# Fitting an antibody to a surface of loops and helices

A protein surface that mixes exposed hydrocarbon with polar and charged groups poses an awkward chemical problem. A binder must cover the greasy parts while replacing the hydrogen bonds to water that it takes from their neighbours. The target here, a probable Fe(2+)-trafficking protein from Betaproteobacteria, presented such a surface to an antibody Fv. All structures and binding outcomes below were computed predictions, not measurements.

Target sequence: MGKMINCIKLGVESEGLDFPPVPGELGQKILDNVSKEAWQAWLKQQTMIINENRLNLSEEAARKYLRQQMEYYFFAGK

Starting antibody: VH: QVQLVQSGGGVVQPGRSLKLSCLASGYDFTAYLMNWVKQRPGRGLEWIGRIFLILDEIHYNQDFKDRFTISRDKSKNTLYLQMNSLRPEDTAVYYCAREALDVILDWGQGTLVTVSS VL: DIQMTQSPSTLSASVGDRVTITCKASENIDDYLSWYQQKPGKAPKLLIYGASYLWTGVPSRFSGSGSGTDFTLTISSLQPDDFATYYCGQTKDVPLTFGQGTKVEVK

The prefixes H: and L: mark the antibody's heavy and light chains, and residues without a prefix belong to the target. Numbering is sequential along each chain and follows no antibody scheme. Each design was made from the best one so far, called the parent sequence. The starting antibody could not be placed reliably on the target.

## The heavy-chain binding loops

Introduced together into the starting antibody, H:D28T and H:L105T were a setback for predicted binding. The first removed a negative charge from the binding loop CDR-H1, and the second made CDR-H3 less hydrophobic. Neither antibody had a dependable pose, so contacts could not explain the decline, and both mutations were left behind.

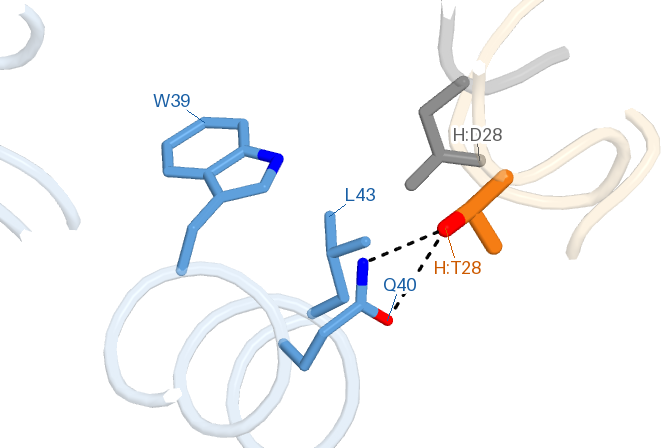
H:D28T is shown with Trp39, Gln40 and Leu43, with the old side chain in gray, the new one in orange and target residues in blue. These views use one predicted model apiece and draw its polar contacts as dashes; the text follows the consensus of the predictions, so the two can differ.

In our computational screen, H:L33F with H:I54V was predicted to strengthen binding greatly. The antibody now settled into a credible pose, with H:Phe33 of CDR-H1 against Leu57 and H:Val54 of CDR-H2 just grazing Gln46 and Thr47. An aromatic ring offers a leucine a broad nonpolar face, while trimming isoleucine to valine may have eased the approach to the helix. Neither mutation was tested alone, so the credit belonged to the pair. This design became the parent sequence.

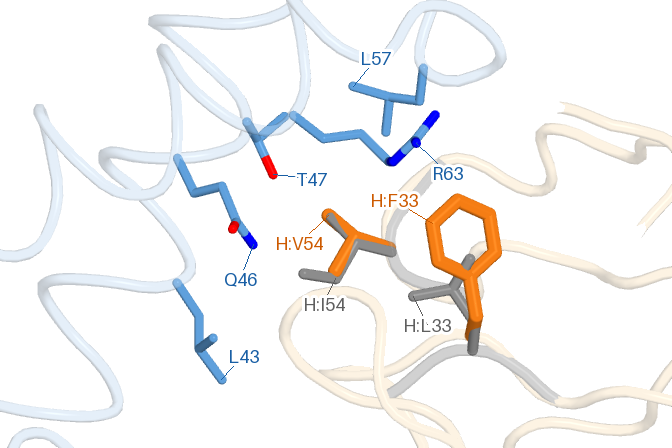
H:I54V and H:L33F are shown with Leu43, Gln46, Thr47, Leu57 and Arg63.

The design combining H:D28T, H:F52D and H:L105D was assessed next, and its predicted binding was far weaker than that of the parent sequence. H:Phe52 had rested against Ile50 and Leu57, but aspartate scarcely reached Leu57. H:Leu105 had covered Pro23, whereas its replacement found no lasting partner. H:Tyr27 also left Phe19, and H:Glu57 left Leu57.

Carboxylates are costly to strip of water and gain little beside hydrocarbon, which probably contributed. H:Thr28 kept the hydrogen bond to Gln40 and reached Leu43, and H:Phe33 met Arg63, but these gains did not rescue the design.

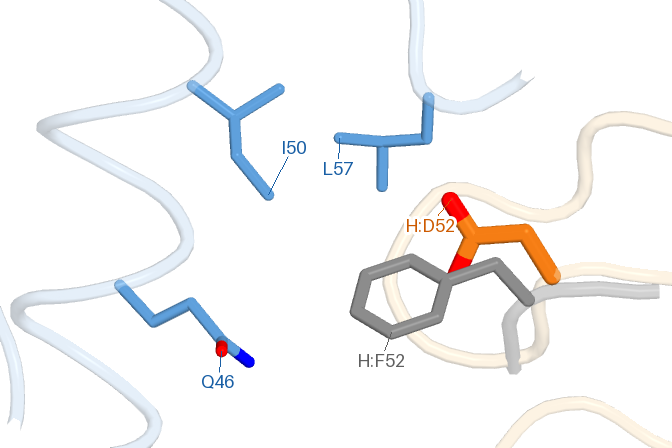
H:F52D is shown with Gln46, Ile50 and Leu57.

## CDR-H2 and the surface from Gln46 to Arg63

The H:R50I and H:L55V design was dropped, as it was predicted to bind worse. H:Arg50 had sat close to the like-charged Arg63, so removing it might have seemed helpful, but isoleucine made no stable contact. H:Val55 still touched Ile50, as leucine had. Nearby, H:Phe52 gained Ser58, while H:His59 lost its contact with Leu57 and its hydrogen bond to the Ser58 backbone. The cost may therefore have come from a shift elsewhere in the loop.

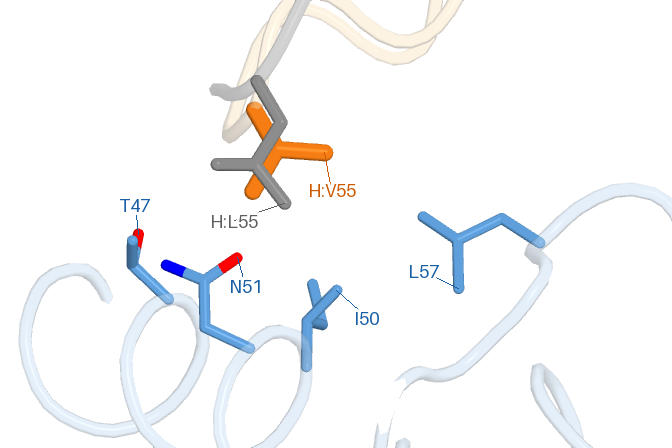
H:L55V is shown with Thr47, Ile50, Asn51 and Leu57.

The binder with H:Y27F, H:H59K and H:D102E was a far weaker predicted hit than the parent sequence and was discarded. Previously, H:Tyr27 had lain against Phe19, H:His59 had engaged Leu57 and Ser58, and H:Asp102 had formed a salt bridge with Arg63. Afterwards, no reliable pose remained. Removing a hydroxyl or lengthening an acid looks conservative, but here those changes came with the loss of the histidine ring and altered separate parts of the interface at once. No single culprit could be identified.

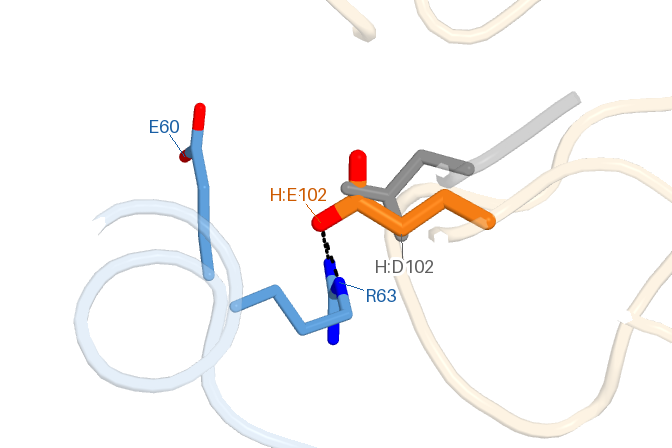
H:D102E is shown with Glu60 and Arg63.

Versus the parent sequence, the design with H:L55H, L:Y32H and L:T91Y was predicted to bind far worse. H:Leu55 had contacted Ile50, L:Tyr32 had hydrogen-bonded to Glu60, and the backbone of L:Thr91 had bonded to Arg63. The new design could not be positioned with confidence. Histidine may have been too polar for Ile50 or too short for Glu60, and a bulky tyrosine may have disturbed CDR-L3. None was kept.

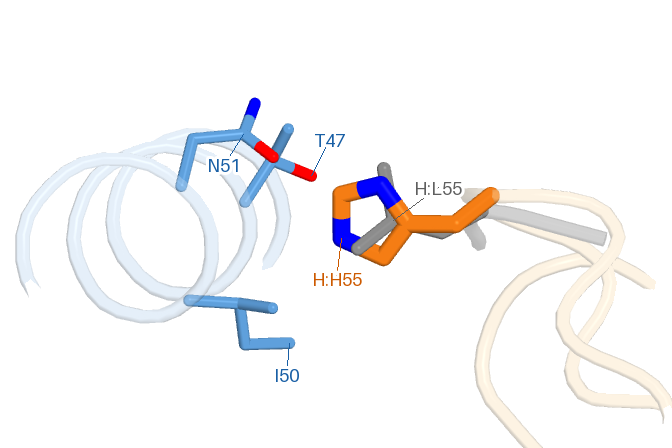
H:L55H, laid onto the pose of the parent sequence, is shown with Thr47, Ile50 and Asn51.

Introduced into the parent sequence, H:F52Y and H:R98Y were an improvement for predicted binding. H:Tyr52 kept Leu57 and exchanged the Ile50 contact for packing and a hydrogen bond with Gln46. Tyrosine plausibly suited this boundary, offering a ring to the leucine and a hydroxyl to the amide. H:Tyr98 only brushed Pro21, where arginine had brushed Phe19 and Pro21, although an indirect contribution remained possible. H:Phe33 loosened from Leu57 and H:Leu101 from Pro23. Both mutations entered the parent sequence.

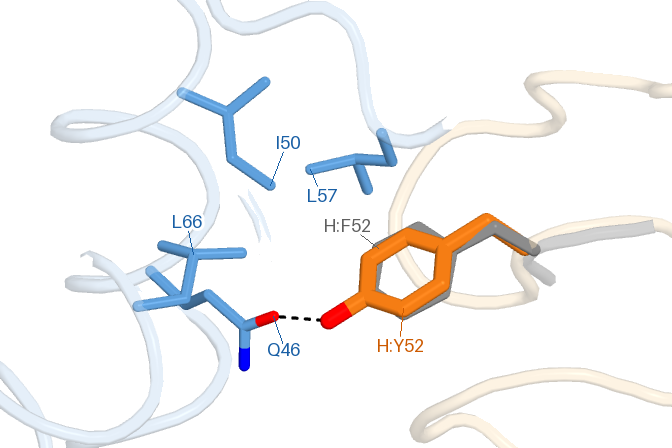
H:F52Y is shown with Gln46, Ile50, Leu57 and Leu66.

When H:Y27W, H:D28K and H:D102E were assessed together, modelled binding was far weaker than that of the new parent sequence. In that parent, H:Tyr27 had leaned on Lys36 and H:Asp28 on Trp39. Neither replacement held a contact, and H:Tyr52 lost its packing against Gln46. H:Glu102 retained the Arg63 salt bridge and also paired with Arg67, yet the design was rejected. Added charge pairing apparently could not offset the disengagement of these CDR-H1 residues.

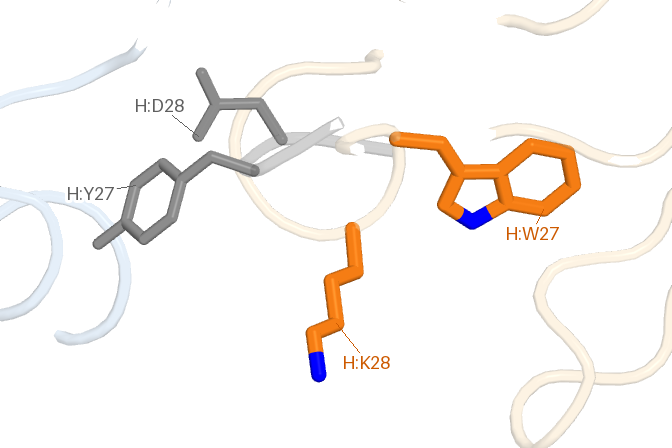
H:Y27W and H:D28K are shown with the old binder laid onto the new pose and no target residue close enough to draw.

## Around the proline-rich loop and its neighbouring helices

The H:Y52D and L:W55M design was set aside, with far worse predicted binding. Aspartate gave up Gln46 and only skimmed Leu57, from which H:Glu57 and H:His59 also withdrew. In CDR-L2, methionine failed to replace the tryptophan's contact with Pro23. New contacts from H:Val54 to Ile50, H:Leu101 to Pro23 and H:Leu105 to Val22 did not compensate. Both designs containing H:Asp52 had now loosened the hold on Leu57, suggesting that a ring there supported neighbouring contacts too.

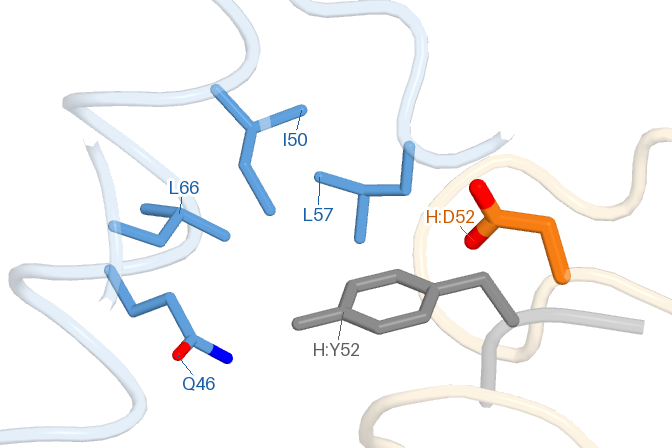
H:Y52D is shown with Gln46, Ile50, Leu57 and Leu66.

With H:D102N and L:W55Y, the binder was a much weaker computed hit than the parent sequence, which stayed in place. No trustworthy pose emerged. Asparagine resembles aspartate in shape but lacks the charge for a salt bridge with Arg63, and tyrosine offers Pro23 a smaller face than tryptophan. Either loss, or both, could have mattered.

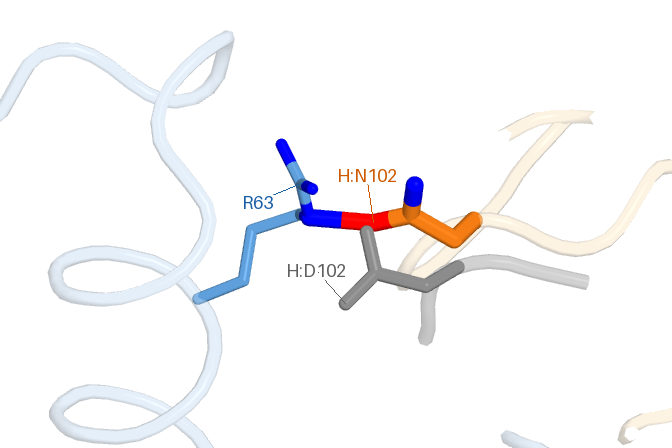
H:D102N is shown with Arg63.

Compared with the parent sequence, the design carrying H:Y27W, H:Y32G and H:Y98R was predicted to bind better. H:Trp27 lay against Phe19 and Pro21, whereas tyrosine had touched Lys36. H:Gly32 surrendered the former ring's contacts with Val22 and Trp39, the restored H:Arg98 lightly touched Phe19 and Pro21, and H:Leu101 regained Pro23.

A broad indole suits phenylalanine and proline rings, but the same tryptophan had found no partner alongside H:D28K and H:D102E. Its fit seemed to depend on context, perhaps on room or flexibility supplied by glycine. This design became the parent sequence.

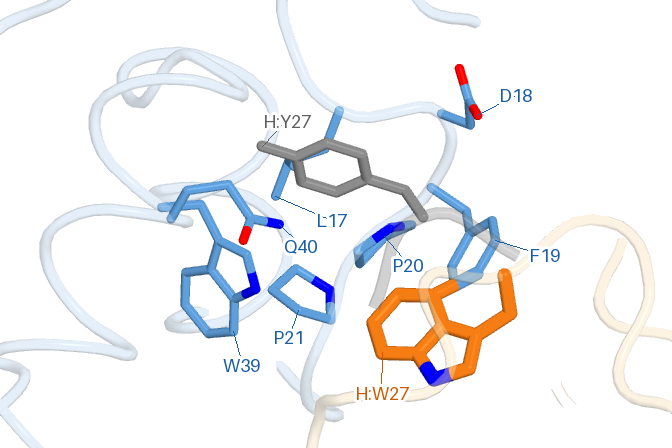
H:Y27W is shown with the stretch from Leu17 to Pro21, along with Trp39 and Gln40.

Added to this binder, H:G26W, H:E57Y and L:Y49R were a setback for computed binding. H:Trp26 pressed against Phe19, which glycine had hardly reached, but H:Trp27 lost Phe19 and Pro21, as though the rings competed. H:Tyr57 stayed against Leu57 while trading the hydrogen bond to its backbone for one to Asn56. L:Arg49 preserved the framework contact with Pro23. Elsewhere, H:Phe29 gained Leu17 and Trp39, H:Phe33 regained Leu57, and L:Lys92 left Glu60. The new contacts apparently did not repay those displaced, and the design was dropped.

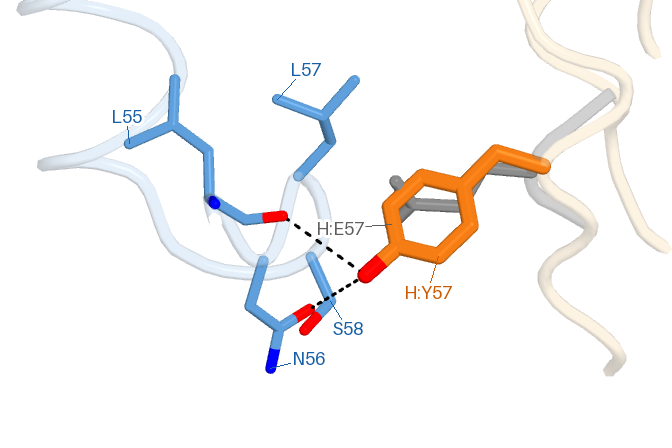
H:E57Y is shown with Leu55, Asn56, Leu57 and Ser58.

## CDR-H3 and CDR-H2 across the interface

In the screen, H:V54T with H:D102R was predicted to weaken binding severely. H:Val54 had rested on Thr47 and H:Asp102 had paired with Arg63, but the new design had no dependable placement and was not retained. Threonine added polarity with little change in size, while arginine put a positive charge where it would face Arg63. Repulsion was a plausible cause, though the mutations were not separated.

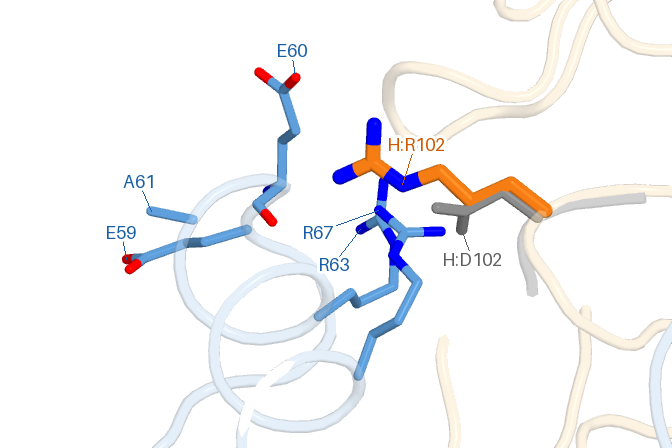
H:D102R, laid onto the pose of the parent sequence, is shown with Glu59, Glu60, Ala61, Arg63 and Arg67.

For the design with H:L55A and H:L105Y, predicted binding was about on par with that of the parent sequence. Alanine lost Thr47 but still reached Ile50, and tyrosine took over leucine's contact with Pro23. H:Trp27 slipped from Phe19 and Pro21, and L:Tyr49 from Pro23. The contacts did not explain why these losses cost so little. With no gain, the parent sequence stood.

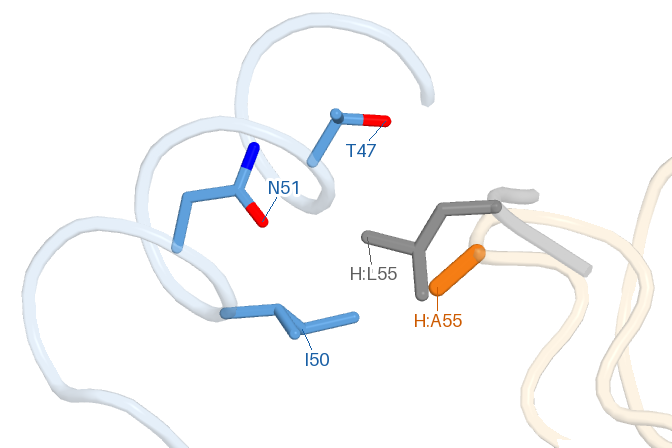
H:L55A is shown with Thr47, Ile50 and Asn51.

The H:F33Y, H:E57Y and H:V103L design was dropped, being predicted to bind far worse. H:Phe33 had sat at the edge of Leu57 and Arg63, H:Glu57 had bonded to the Leu57 backbone, and H:Val103 had nestled against Pro23. Every replacement was larger, so crowding was possible, but no reliable pose remained to support that reading. H:E57Y had now appeared in two declining designs, never alone.

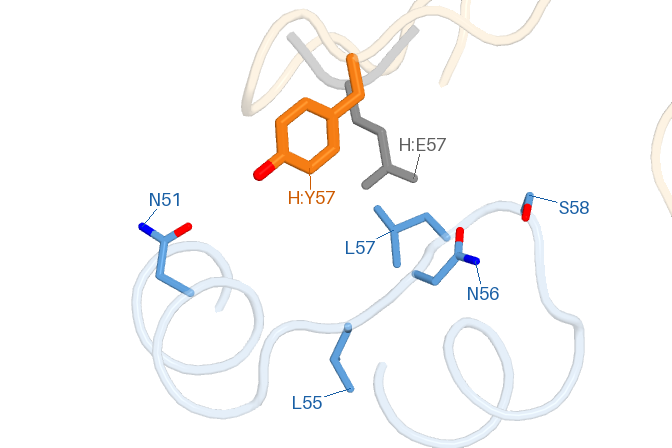
H:E57Y is shown with Asn51, Leu55, Asn56, Leu57 and Ser58.

The binder with H:V54G and H:A100K was a weaker predicted hit than the parent sequence. Glycine kept only a trace of valine's contact with Thr47. H:Ala100 had fitted against Val22, whereas lysine merely skirted Pro21, Val22 and Pro23. One mutation removed nonpolar surface, and the other probably brought too much length and charge to a hydrophobic loop. Neither was carried forward.

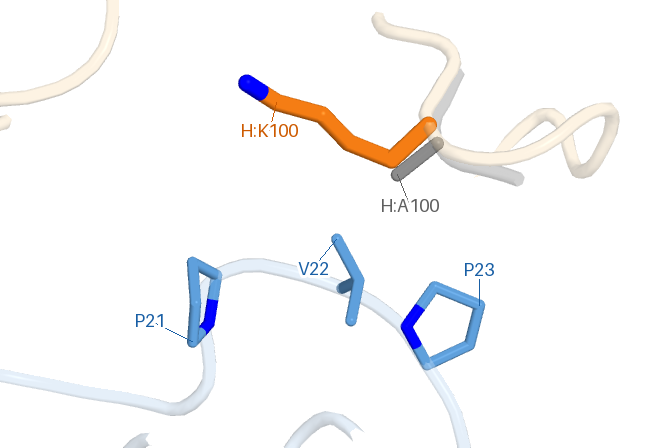
H:A100K is shown with Pro21, Val22 and Pro23.

## The whole interface

The best design overall carried H:Y27W, H:Y32G, H:L33F, H:F52Y and H:I54V, with the light chain unchanged. It had a confidently modelled interface and far better predicted binding than the starting antibody.

Final sequence: VH: QVQLVQSGGGVVQPGRSLKLSCLASGWDFTAGFMNWVKQRPGRGLEWIGRIYLVLDEIHYNQDFKDRFTISRDKSKNTLYLQMNSLRPEDTAVYYCAREALDVILDWGQGTLVTVSS VL: DIQMTQSPSTLSASVGDRVTITCKASENIDDYLSWYQQKPGKAPKLLIYGASYLWTGVPSRFSGSGSGTDFTLTISSLQPDDFATYYCGQTKDVPLTFGQGTKVEVK

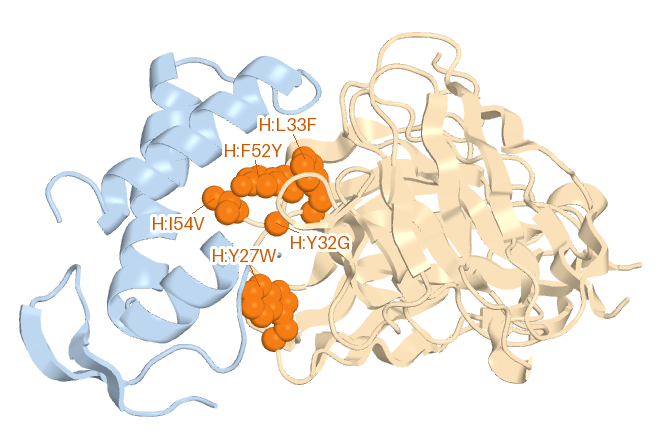
The final complex is shown with the target in pale blue, the binder in pale orange and side chains that differ from the start as orange spheres.

The predictions favored nonpolar cover for the target's proline-rich loop. H:Val2 and the large ring of H:Trp27 met Phe19, and the small H:Ala100 met Val22. Aliphatic H:Leu101, H:Val103 and H:Leu105 joined aromatic L:Tyr49 and L:Trp55 around Pro23. From Gln46 to Ser58, the favored arrangement was a hydrogen-bonding aromatic at H:Tyr52, modest hydrophobic side chains at H:Val54 and H:Leu55, and polar partners for the target backbone at H:Glu57 and H:His59. A short acid at H:Asp102 paired with Arg63, while H:Asp28 and L:Tyr32 hydrogen-bonded to Gln40 and Glu60, respectively.

The predictions disfavored charge in place of H:Tyr52, H:Ala100 or H:Leu105, a second bulky ring just before H:Trp27, and every design that replaced H:Asp102. Because mutations always came in groups, these preferences remained inferences. Together they pointed to a binder with rings and hydrocarbon over the target's nonpolar patches, hydrogen bonds at their borders, and a carboxylate facing Arg63.